Reading an antibody interface on archaeal initiation factor 1A

A glycine sits between a lysine and a glutamate in a loop of archaeal translation initiation factor 1A, the target of the designs below. With no side chain of its own, it offers an antibody only backbone. Around it lie charged loop residues and several hydrophobic patches.

The target sequence is: MAESSKKNKKGNRHSHNRPDEKIRLPKGEELFGIVDTRLGMGKSRIRCSDGKERICRVPGALKRRLWVRPNNIVIIKPWEYEGDRKGDILFNYTPIQIKWLKKEGHLKELLEQEEF

The starting antibody Fv, with its heavy and light variable domains, is: VH: QVQLVQSGAEVKKPGSSVKVSCKASGYTFSKYWTHWVRQAPGQGLEWMGIIRALDNLKYYNQRFKGRVTITADESTSTAYMELSSLRSEDTAVYYCARELGSDDDEEYWGQGTLVTVSS VL: DIVMTQTPLSLSVTPGQPASISCRSSQSVEDLLGNNYLHWYLQKPGQSPQLLIYKASNRASGVPDRFSGSGSGTDFTLKISRVEAEDVGVYYCMQDEFSPITFGQGTKLEIK

Predicted complex (target, then binder):
């Protein structure tokens, strides 16, 4: 009997449930962030998991591969200088990846920074 | 003078739990990632998980799902790894390690803690 | 999980001669910025592992320049230009681009 496992071409995946093998996570000085506002010229205001707000950009090498919109969840790397206020956007998560990150509790600090 | 000092060797029975401590000194503990890695006798290295206290991020190797808990206490600069439902296969040396620092090009490892699981 | 495959698993080397260890990952550990998240460790007998090379080619602090790393993507090499007695131990490659972090199975280096 032929096995029906096949590669998903439109983002629809088979029942293999190992998203962490493919999910990039923050490492080193990298942080999670939520895109607040696009500011033009490739810049966005990002609320970061360390409680700081930064003006971040997509580096030139990545601009053909990364599109960011408000409310996206991203990985940022603070700059060496002015790192409390500026950073680079290195990755943008898909909705499926965000669901997994929430389930694992990885976004708890970032999402709980909001107050009513 | 960065240093990671681990708790002493332990002998445990199957089905019990062990909690290994890793006290850090000489650096800002919350800023750096702390890994837990184990090594069974005569075997290679196996990553168990990682924690960063700055934003309370923790990642676990799914191989240990449900059995490993990694925590950190910023006030004492101490990381902990607890492994439950111990089996004989869990006999190993358990290491903590501070991830490479951007300022010093160094990675620091604790001395290791032997945990022996036997009847 | 990303599988890291080292070859050879064992080396016996005459002092002063070169040694070379290969590490292959089951998928690329290179990020979109060109960084290769592949690292090399040495575990001397009875000691904790120590970092030798990070991000494929950068020597960690205090590591002699006879150690060098190269490669990108899926294929990486650690070279020792002149093996010394103190180099005895087990060498591991490791990737941390993807979770879980995974190590190679190790290469034992001995002096003959």
């Amino acid at each position: 009997m032929a096995e029906s496992s096949k590669k998903n071409k439109k983002g629809n995946r088979h029942s293999h449930n190992r998203p962490d093998e493919k999910i990039r996570l923050p490492k080193g000085e990298e942080l999670f962030g939520i895109v607040d506002t696009r500011l033009g010229m490739g810049k966005s205001r990002i609320r970061c998991s360390d409680g700081k707000e930064r003006i971040c950009r997509v580096p030139g090498a990545l601009k053909r591969r990364l599109w960011v919109r408000p409310n996206n969840i991203v990985i940022i790397k603070p700059w060496e200088y002015e790192g409390d206020r500026k950073g680079d956007i290195l990755f943008n998560y898909t909705p499926i990846q965000i669901k997994w990150l929430k389930k694992e509790g990885h976004l708890k600090e970032l999402l709980e920074q909001e107050e009513f | 003078q960065v240093q990671l000092v681990q708790s002493g060797a332990e002998v445990k029975k199957p089905g019990s739990s062990v909690k290994v401590s890793c006290k850090a000194s000489g650096y800002t503990f919350s800023k750096y990632w702390t890994h837990w890695v184990r090594q069974a006798p005569g075997q290679g290295l196996e990553w168990m998980g990682i924690i960063r206290a700055l934003d309370n991020l923790k990642y676990y190797n799914q191989r240990f799902k449900g059995r490993v808990t990694i925590t950190a206490d910023e006030s004492t600069s101490t990381a902990y790894m607890e492994l439950s439902s111990l089996r004989s296969e869990d006999t190993a040396v358990y290491y903590c390690a501070r991830e490479l620092g951007s300022d010093d090009d160094e990675e620091y490892w604790g001395q290791g803690t032997l945990v022996t699981v036997s009847s | 999980d990303i599988v890291m495959t080292q070859t050879p698993l064992s080396l016996s080397v005459t002092p002063g001669q070169p040694a070379s260890i290969s590490c292959r990952s089951s998928q690329s550990v290179e990020d979109l910025l060109g960084n290769n998240y592949l690292h090399w460790y040495l575990q001397k007998p009875g000691q904790s592992p120590q970092l030798l090379i990070y991000k494929a080619s950068n020597r960690a602090s205090g590591v002699p320049d006879r150690f060098s790393g190269s490669g990108s993507g899926t294929d990486f090499t650690l070279k020792i230009s002149r093996v010394e007695a103190e180099d005895v131990g087990v060498y591991y490659c490791m990737q941390d681009e993807f979770s879980p972090i995974t190590f190679g199975q190790g290469t034992k280096l001995e002096i003959k």

Residues are numbered sequentially along each chain, without a standard antibody scheme. All structures and effects here come from comparing predicted complexes, and none is measured.

In the starting model, heavy W33 and heavy R52 both hydrogen bond to the backbone of that glycine, target G28. Heavy CDR-H2 also covers target L25, P26, F32 and H106, while the light chain meets target K22, K27, L62 and R65. Each design is compared with the baseline, meaning the best design so far.

The first design swaps heavy W33I in CDR-H1, and it scores far above the start. The tryptophan lies against target K27 and G28, whereas isoleucine only grazes that stretch and cannot make the hydrogen bond. The antibody shifts, bringing heavy Y59 against target W100 and light F98 against target I23 and R24. In exchange, heavy L57 leaves target H106 and heavy Y59 loses its bond to the backbone of target P26. A smaller side chain may let the rest of the interface settle more comfortably. Heavy W33I joins the baseline.

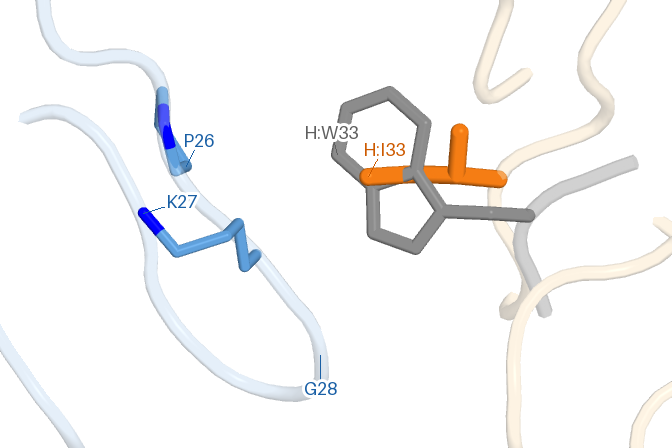
Heavy W33I beside target P26, K27 and G28, with the old side chain in gray, the new one in orange and target residues in blue. Throughout, dashed lines are the polar contacts of just the one model drawn; the discussion ignores those that don't recur across predictions.

Heavy I50V, in CDR-H2, is predicted to diminish binding sharply. The isoleucine makes only glancing contact with target L25, yet with valine the antibody cannot be placed reliably. The contacts do not explain so large an effect from one methyl group, though the isoleucine might support neighboring side chains. The baseline keeps it.

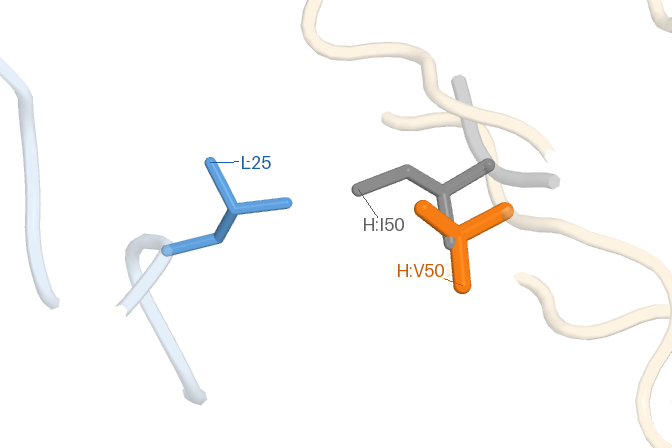
Heavy I50V next to target L25.

Pairing heavy R52Q in CDR-H2 with heavy S102G in CDR-H3 gives a design that scores far below the baseline. The arginine hydrogen bonds to the backbone of target G28 and E30, and the serine bonds to target E29. Glutamine is shorter and uncharged, and glycine has no hydroxyl to offer. No dependable complex emerges, and either loss could be responsible. Both swaps are dropped.

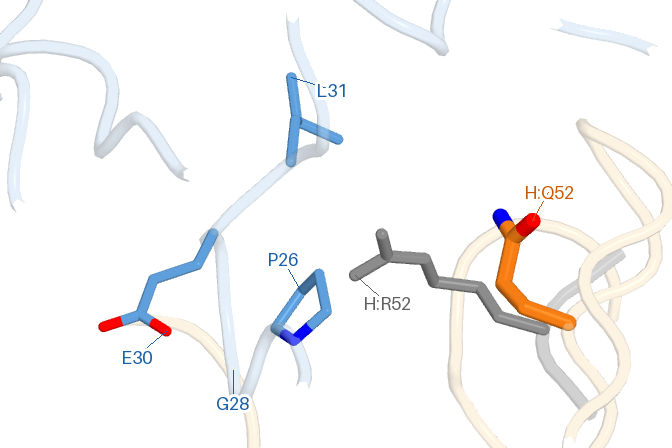
Heavy R52Q, overlaid on the baseline pose, with target P26, G28, E30 and L31.

The next design combines heavy D55E, heavy S102N and light D96T, and it scores below the baseline. Heavy E55 reaches target L110 but gives up the aspartate's hydrogen bond to target S49. Heavy N102 loses the bond to target E29, and light position 96 stays at the fringe of target K27. As the antibody moves, heavy D103 gains a salt bridge to target K77 and light I2 meets target K22, while light F98 leaves target I23. The lost hydrogen bonds may outweigh the gains, and none of the swaps is kept.

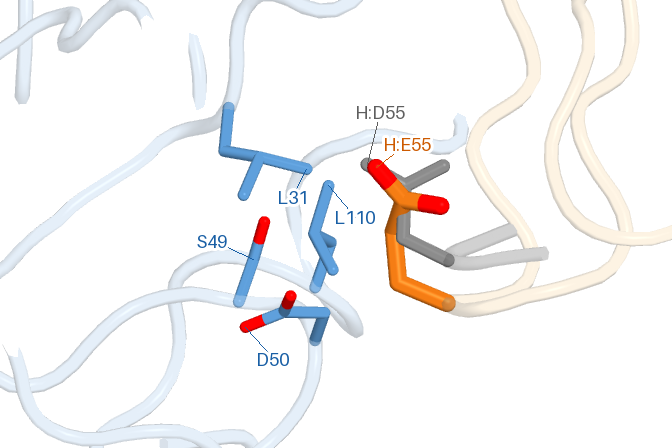
Heavy D55E among target L31, S49, D50 and L110.

Light L33Y, alone in CDR-L1, is predicted to diminish binding. Leucine rests on L62 in a target helix, and the larger tyrosine also spreads onto target P59 and L90. Elsewhere, however, light F98 loses its contact with target R24. Fitting the ring here may pull the light chain away from a more useful position, so covering more surface need not help. Leucine stays.

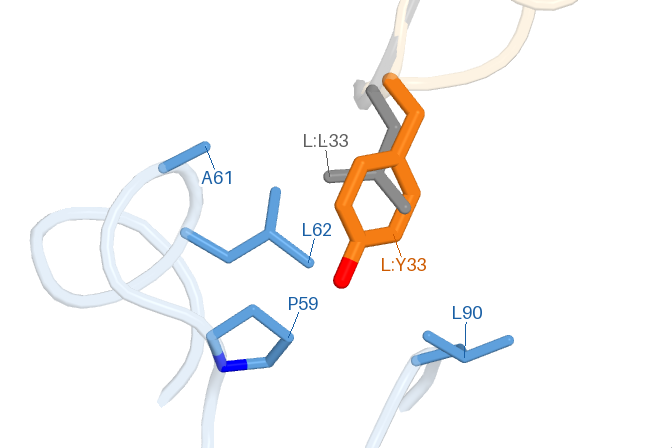
Light L33Y with target P59, A61, L62 and L90.

With heavy R52N as its only swap, the following design falls far below the baseline. Asparagine can donate hydrogen bonds, but it lacks the reach and charge that arginine brings to the backbone of target G28 and E30, and the prediction finds no convincing arrangement. This time the damage can be assigned to heavy position 52, which remains arginine.

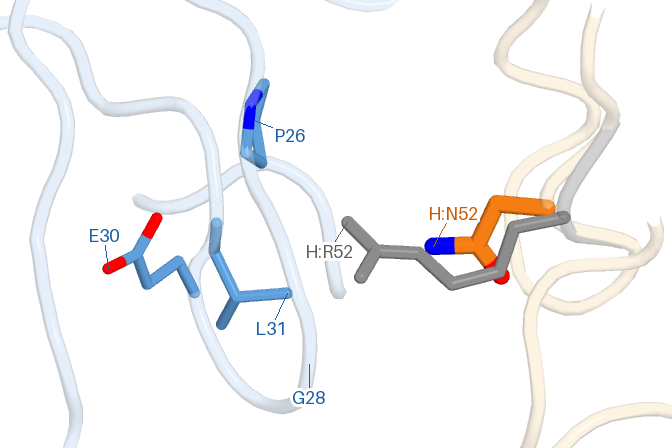
Heavy R52N, overlaid on the baseline pose, near target P26, G28, E30 and L31.

Heavy I33Y together with light E97Q is predicted to diminish binding greatly. In the baseline, heavy I33 skims target P26, K27 and G28, and light E97 in CDR-L3 lies loosely beside target R24 and K27. The variant has no trustworthy structure to inspect. A bulky ring may crowd the glycine loop, or removing a negative charge may weaken attraction to the basic residues. Neither swap goes forward.

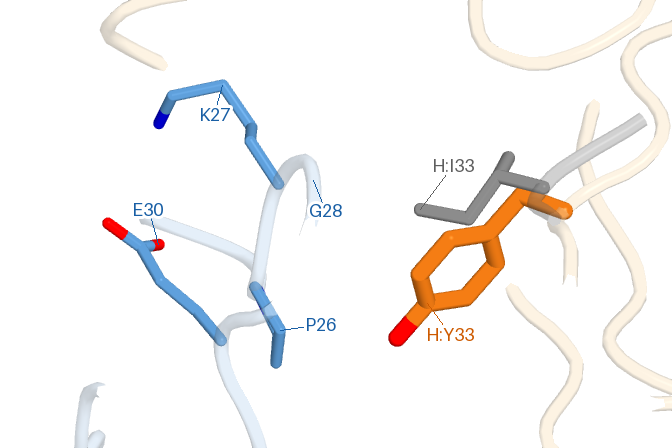
Heavy I33Y, placed on the baseline pose, with target P26, K27, G28 and E30.

A design carrying heavy L54H, heavy K58Y and light E97W scores below the baseline. Histidine sits against target D50, as leucine does. Heavy Y58 turns a faint contact with target H106 into close packing on target G105 and H106, with hydrogen bonds to H106 and the backbone of E104. Light W97 leans on target R24 but removes an acid from a basic neighborhood. That could be the cost, although the richer contacts do not themselves explain the result. The baseline is unchanged.

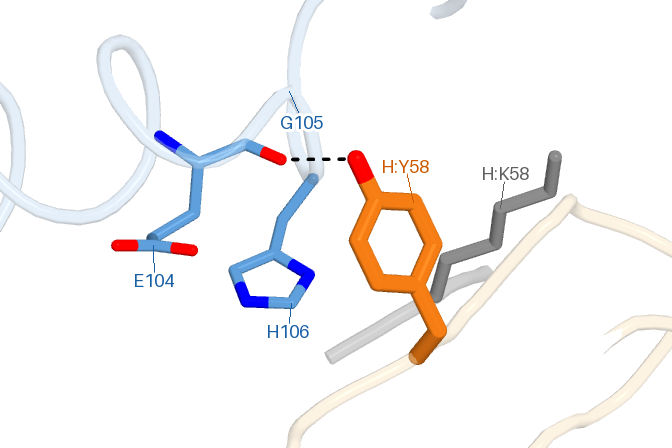
Heavy K58Y alongside target E104, G105 and H106.

Heavy I33V, heavy R52N and heavy S102R together land far below the baseline. They trim the side chain beside target K27, remove the arginine that bonds to the target backbone and replace the serine that bonds to target E29. The resulting complex is too uncertain to read. Heavy R52N causes a large drop by itself, so this discarded design says little about the other swaps, except that they do not rescue it.

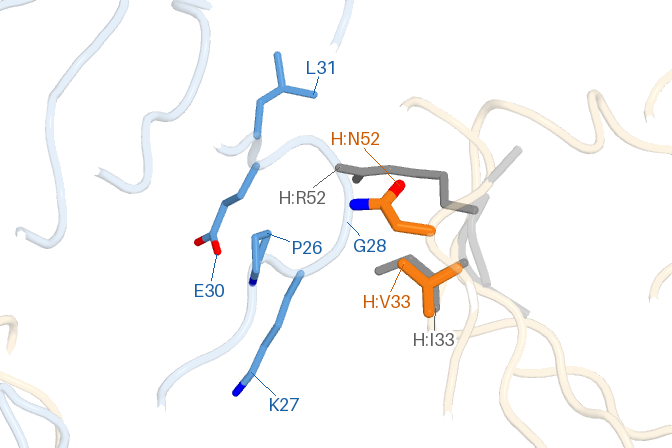
Heavy R52N and heavy I33V around target P26, K27, G28, E30 and L31.

Heavy E99I with light Q27S is predicted to boost binding. In CDR-H3, the glutamate's hydrogen bond to the backbone of target G28 disappears, and isoleucine finds no lasting contact. In CDR-L1, serine hydrogen bonds to target K22, which glutamine only brushes. Light I2 also settles against target K22, and heavy I33 against target G28. The short serine may let the lysine approach more closely, but the effects of the swaps cannot be separated. Both enter the baseline.

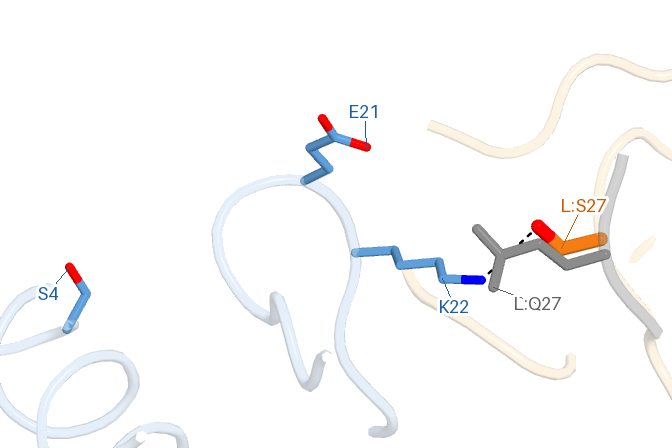
Light Q27S with target S4, E21 and K22.

Next come heavy R52K, light F98Y and light S99H, which score far below the new baseline. The CDR-L3 swaps preserve their contacts: tyrosine lies along target K22, I23 and R24, and histidine keeps both the backbone pairing with target I23 and the contact with target L25. Lysine still bonds to the backbone of target E30 but misses G28. That loss is the likeliest cause, suggesting that positive charge cannot stand in for arginine's broad guanidinium group. All three swaps are set aside.

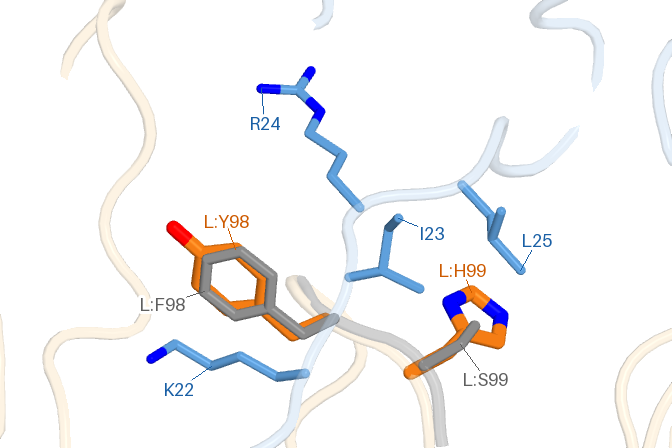
Light F98Y and light S99H along target K22, I23, R24 and L25.

Light L33Y returns alongside light Y37K, and the pair is predicted to diminish binding. Light Y33 again covers target P59, L62 and L90. At light position 37, a ring that rests on target K27 becomes a lysine with no stable partner. The backbone of light D96 gains a hydrogen bond to target K27, but light E97 loses its salt bridge to that residue and light F98 slips off target I23. A positive charge plausibly makes a poor neighbor for the target lysine, though light L33Y already carries a cost. The baseline stands.

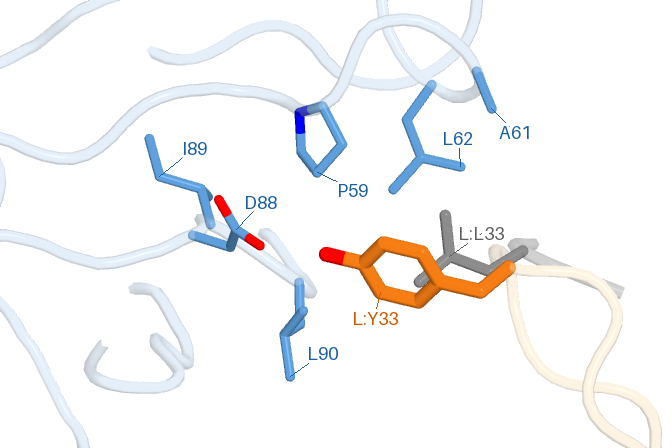
Light L33Y near target P59, A61, L62, D88, I89 and L90.

Heavy R52Y on its own scores far below the baseline. Tyrosine has length, but its rigid ring and lone hydroxyl seem unable to reproduce arginine's bonds to the backbone of target G28 and E30. The antibody's placement becomes uncertain, and arginine is retained.

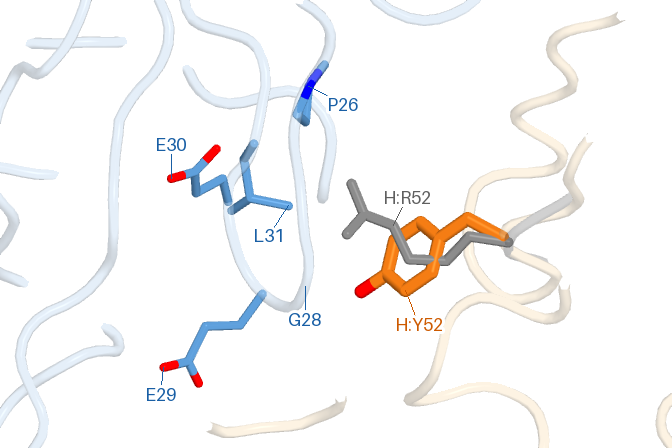
Heavy R52Y, overlaid on the baseline pose, with target P26, G28, E29, E30 and L31.

Heavy I99E, light D96S and light S99A together score above the baseline. The restored heavy glutamate lies against target G28 and again bonds to its backbone, while heavy I33 eases away from it. Light S96 has less contact with target K27 than the aspartate does. Light A99 still touches target L25 and pairs with target I23, a bond between backbones that needs no serine hydroxyl. Heavy Y59 also gains contact with target I23. Since an earlier design improves while losing heavy E99, its return cannot simply be given the credit. All three swaps are carried forward.

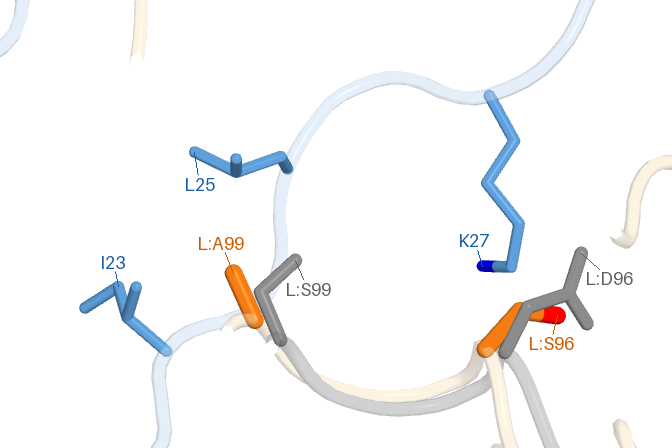
Light S99A and light D96S beside target I23, L25 and K27.

Combining heavy R52L, heavy Y59E and light E97Q is predicted to diminish binding severely. Leucine's side chain cannot hydrogen bond to the target's glycine loop. Glutamate puts a charge where the tyrosine nestles among target I23, L25, W100 and H106, and glutamine cannot keep the salt bridges that light E97 now makes to target R24 and K27. Any of these could hurt, and there is no reliable complex to tell them apart. None is adopted.

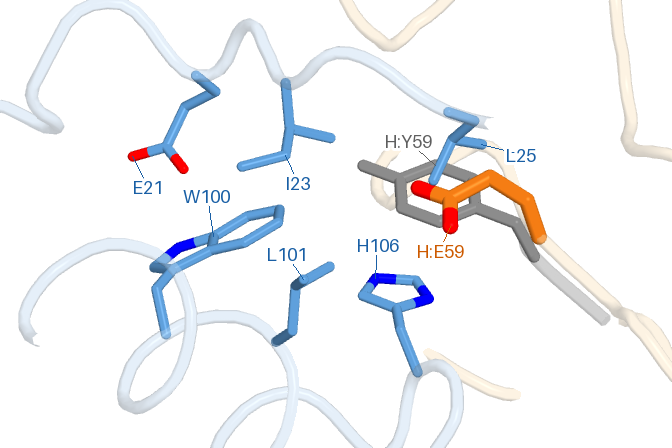
Heavy Y59E, placed on the baseline pose, among target I23, L25, W100, L101 and H106.

Heavy L54I with heavy L57W scores far below the baseline. Isoleucine keeps the leucine's contact with target D50. Tryptophan retains target P26 and F32, adds L25 and hydrogen bonds to H106, while heavy N56 meets target E109. Meanwhile, heavy Y59 loses target I23 and light E97 loses its salt bridge to target R24. The large ring may displace its neighbors, although isoleucine's branching could also disturb CDR-H2. Both leucines stay.

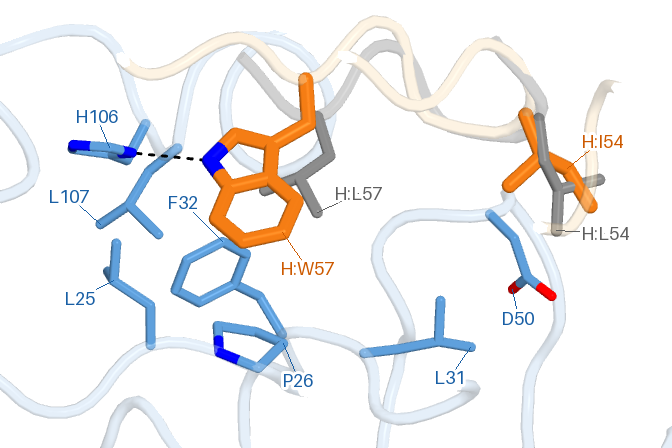
Heavy L57W and heavy L54I with target L25, P26, F32, D50 and H106.

The best design overall differs from the start by heavy W33I, light Q27S, light D96S and light S99A, with heavy position 99 back at glutamate. It scores far above the start, and its interface is predicted with confidence.

Its sequence is: VH: QVQLVQSGAEVKKPGSSVKVSCKASGYTFSKYITHWVRQAPGQGLEWMGIIRALDNLKYYNQRFKGRVTITADESTSTAYMELSSLRSEDTAVYYCARELGSDDDEEYWGQGTLVTVSS VL: DIVMTQTPLSLSVTPGQPASISCRSSSSVEDLLGNNYLHWYLQKPGQSPQLLIYKASNRASGVPDRFSGSGSGTDFTLKISRVEAEDVGVYYCMQSEFAPITFGQGTKLEIK

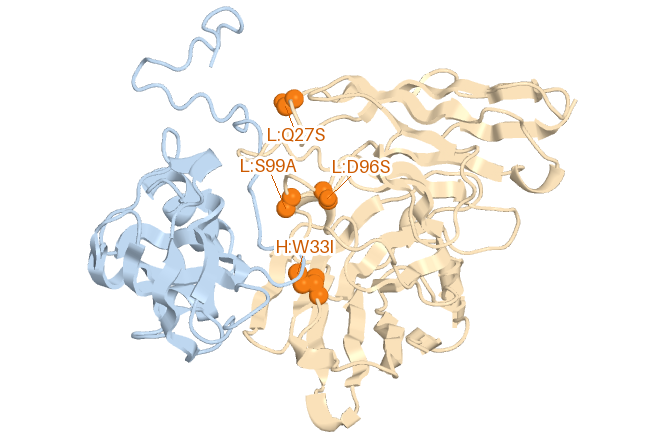
The whole final complex, with the target in pale blue, the antibody in pale orange and side chains that differ from the start as orange spheres.

For this target, the predictions most consistently favor arginine at heavy position 52, spanning the backbone of target G28 and E30. Every design that replaces it scores far lower. Nearby, they prefer isoleucine to tryptophan at heavy 33, and isoleucine to valine at heavy 50.

Other preferences rest on combined swaps and are less certain. The favored heavy chain puts leucine at 57 and tyrosine at 59 on the hydrophobic surface around target L25, F32 and W100, with a short aspartate at 55 bonding to target S49. The favored light chain meets target K22, R24 and K27 with serine at 27, aromatic rings at 37 and 98, and glutamate at 97. It has small residues at 96 and 99, the latter pairing with the backbone of target I23.

The predictions argue against removing the acid at light 97, placing lysine at light 37, or fitting large rings at heavy 33, heavy 57 and light 33. They favor a binder that holds the target loop from K22 to E30 along its length over one that gains local contacts at that loop's expense.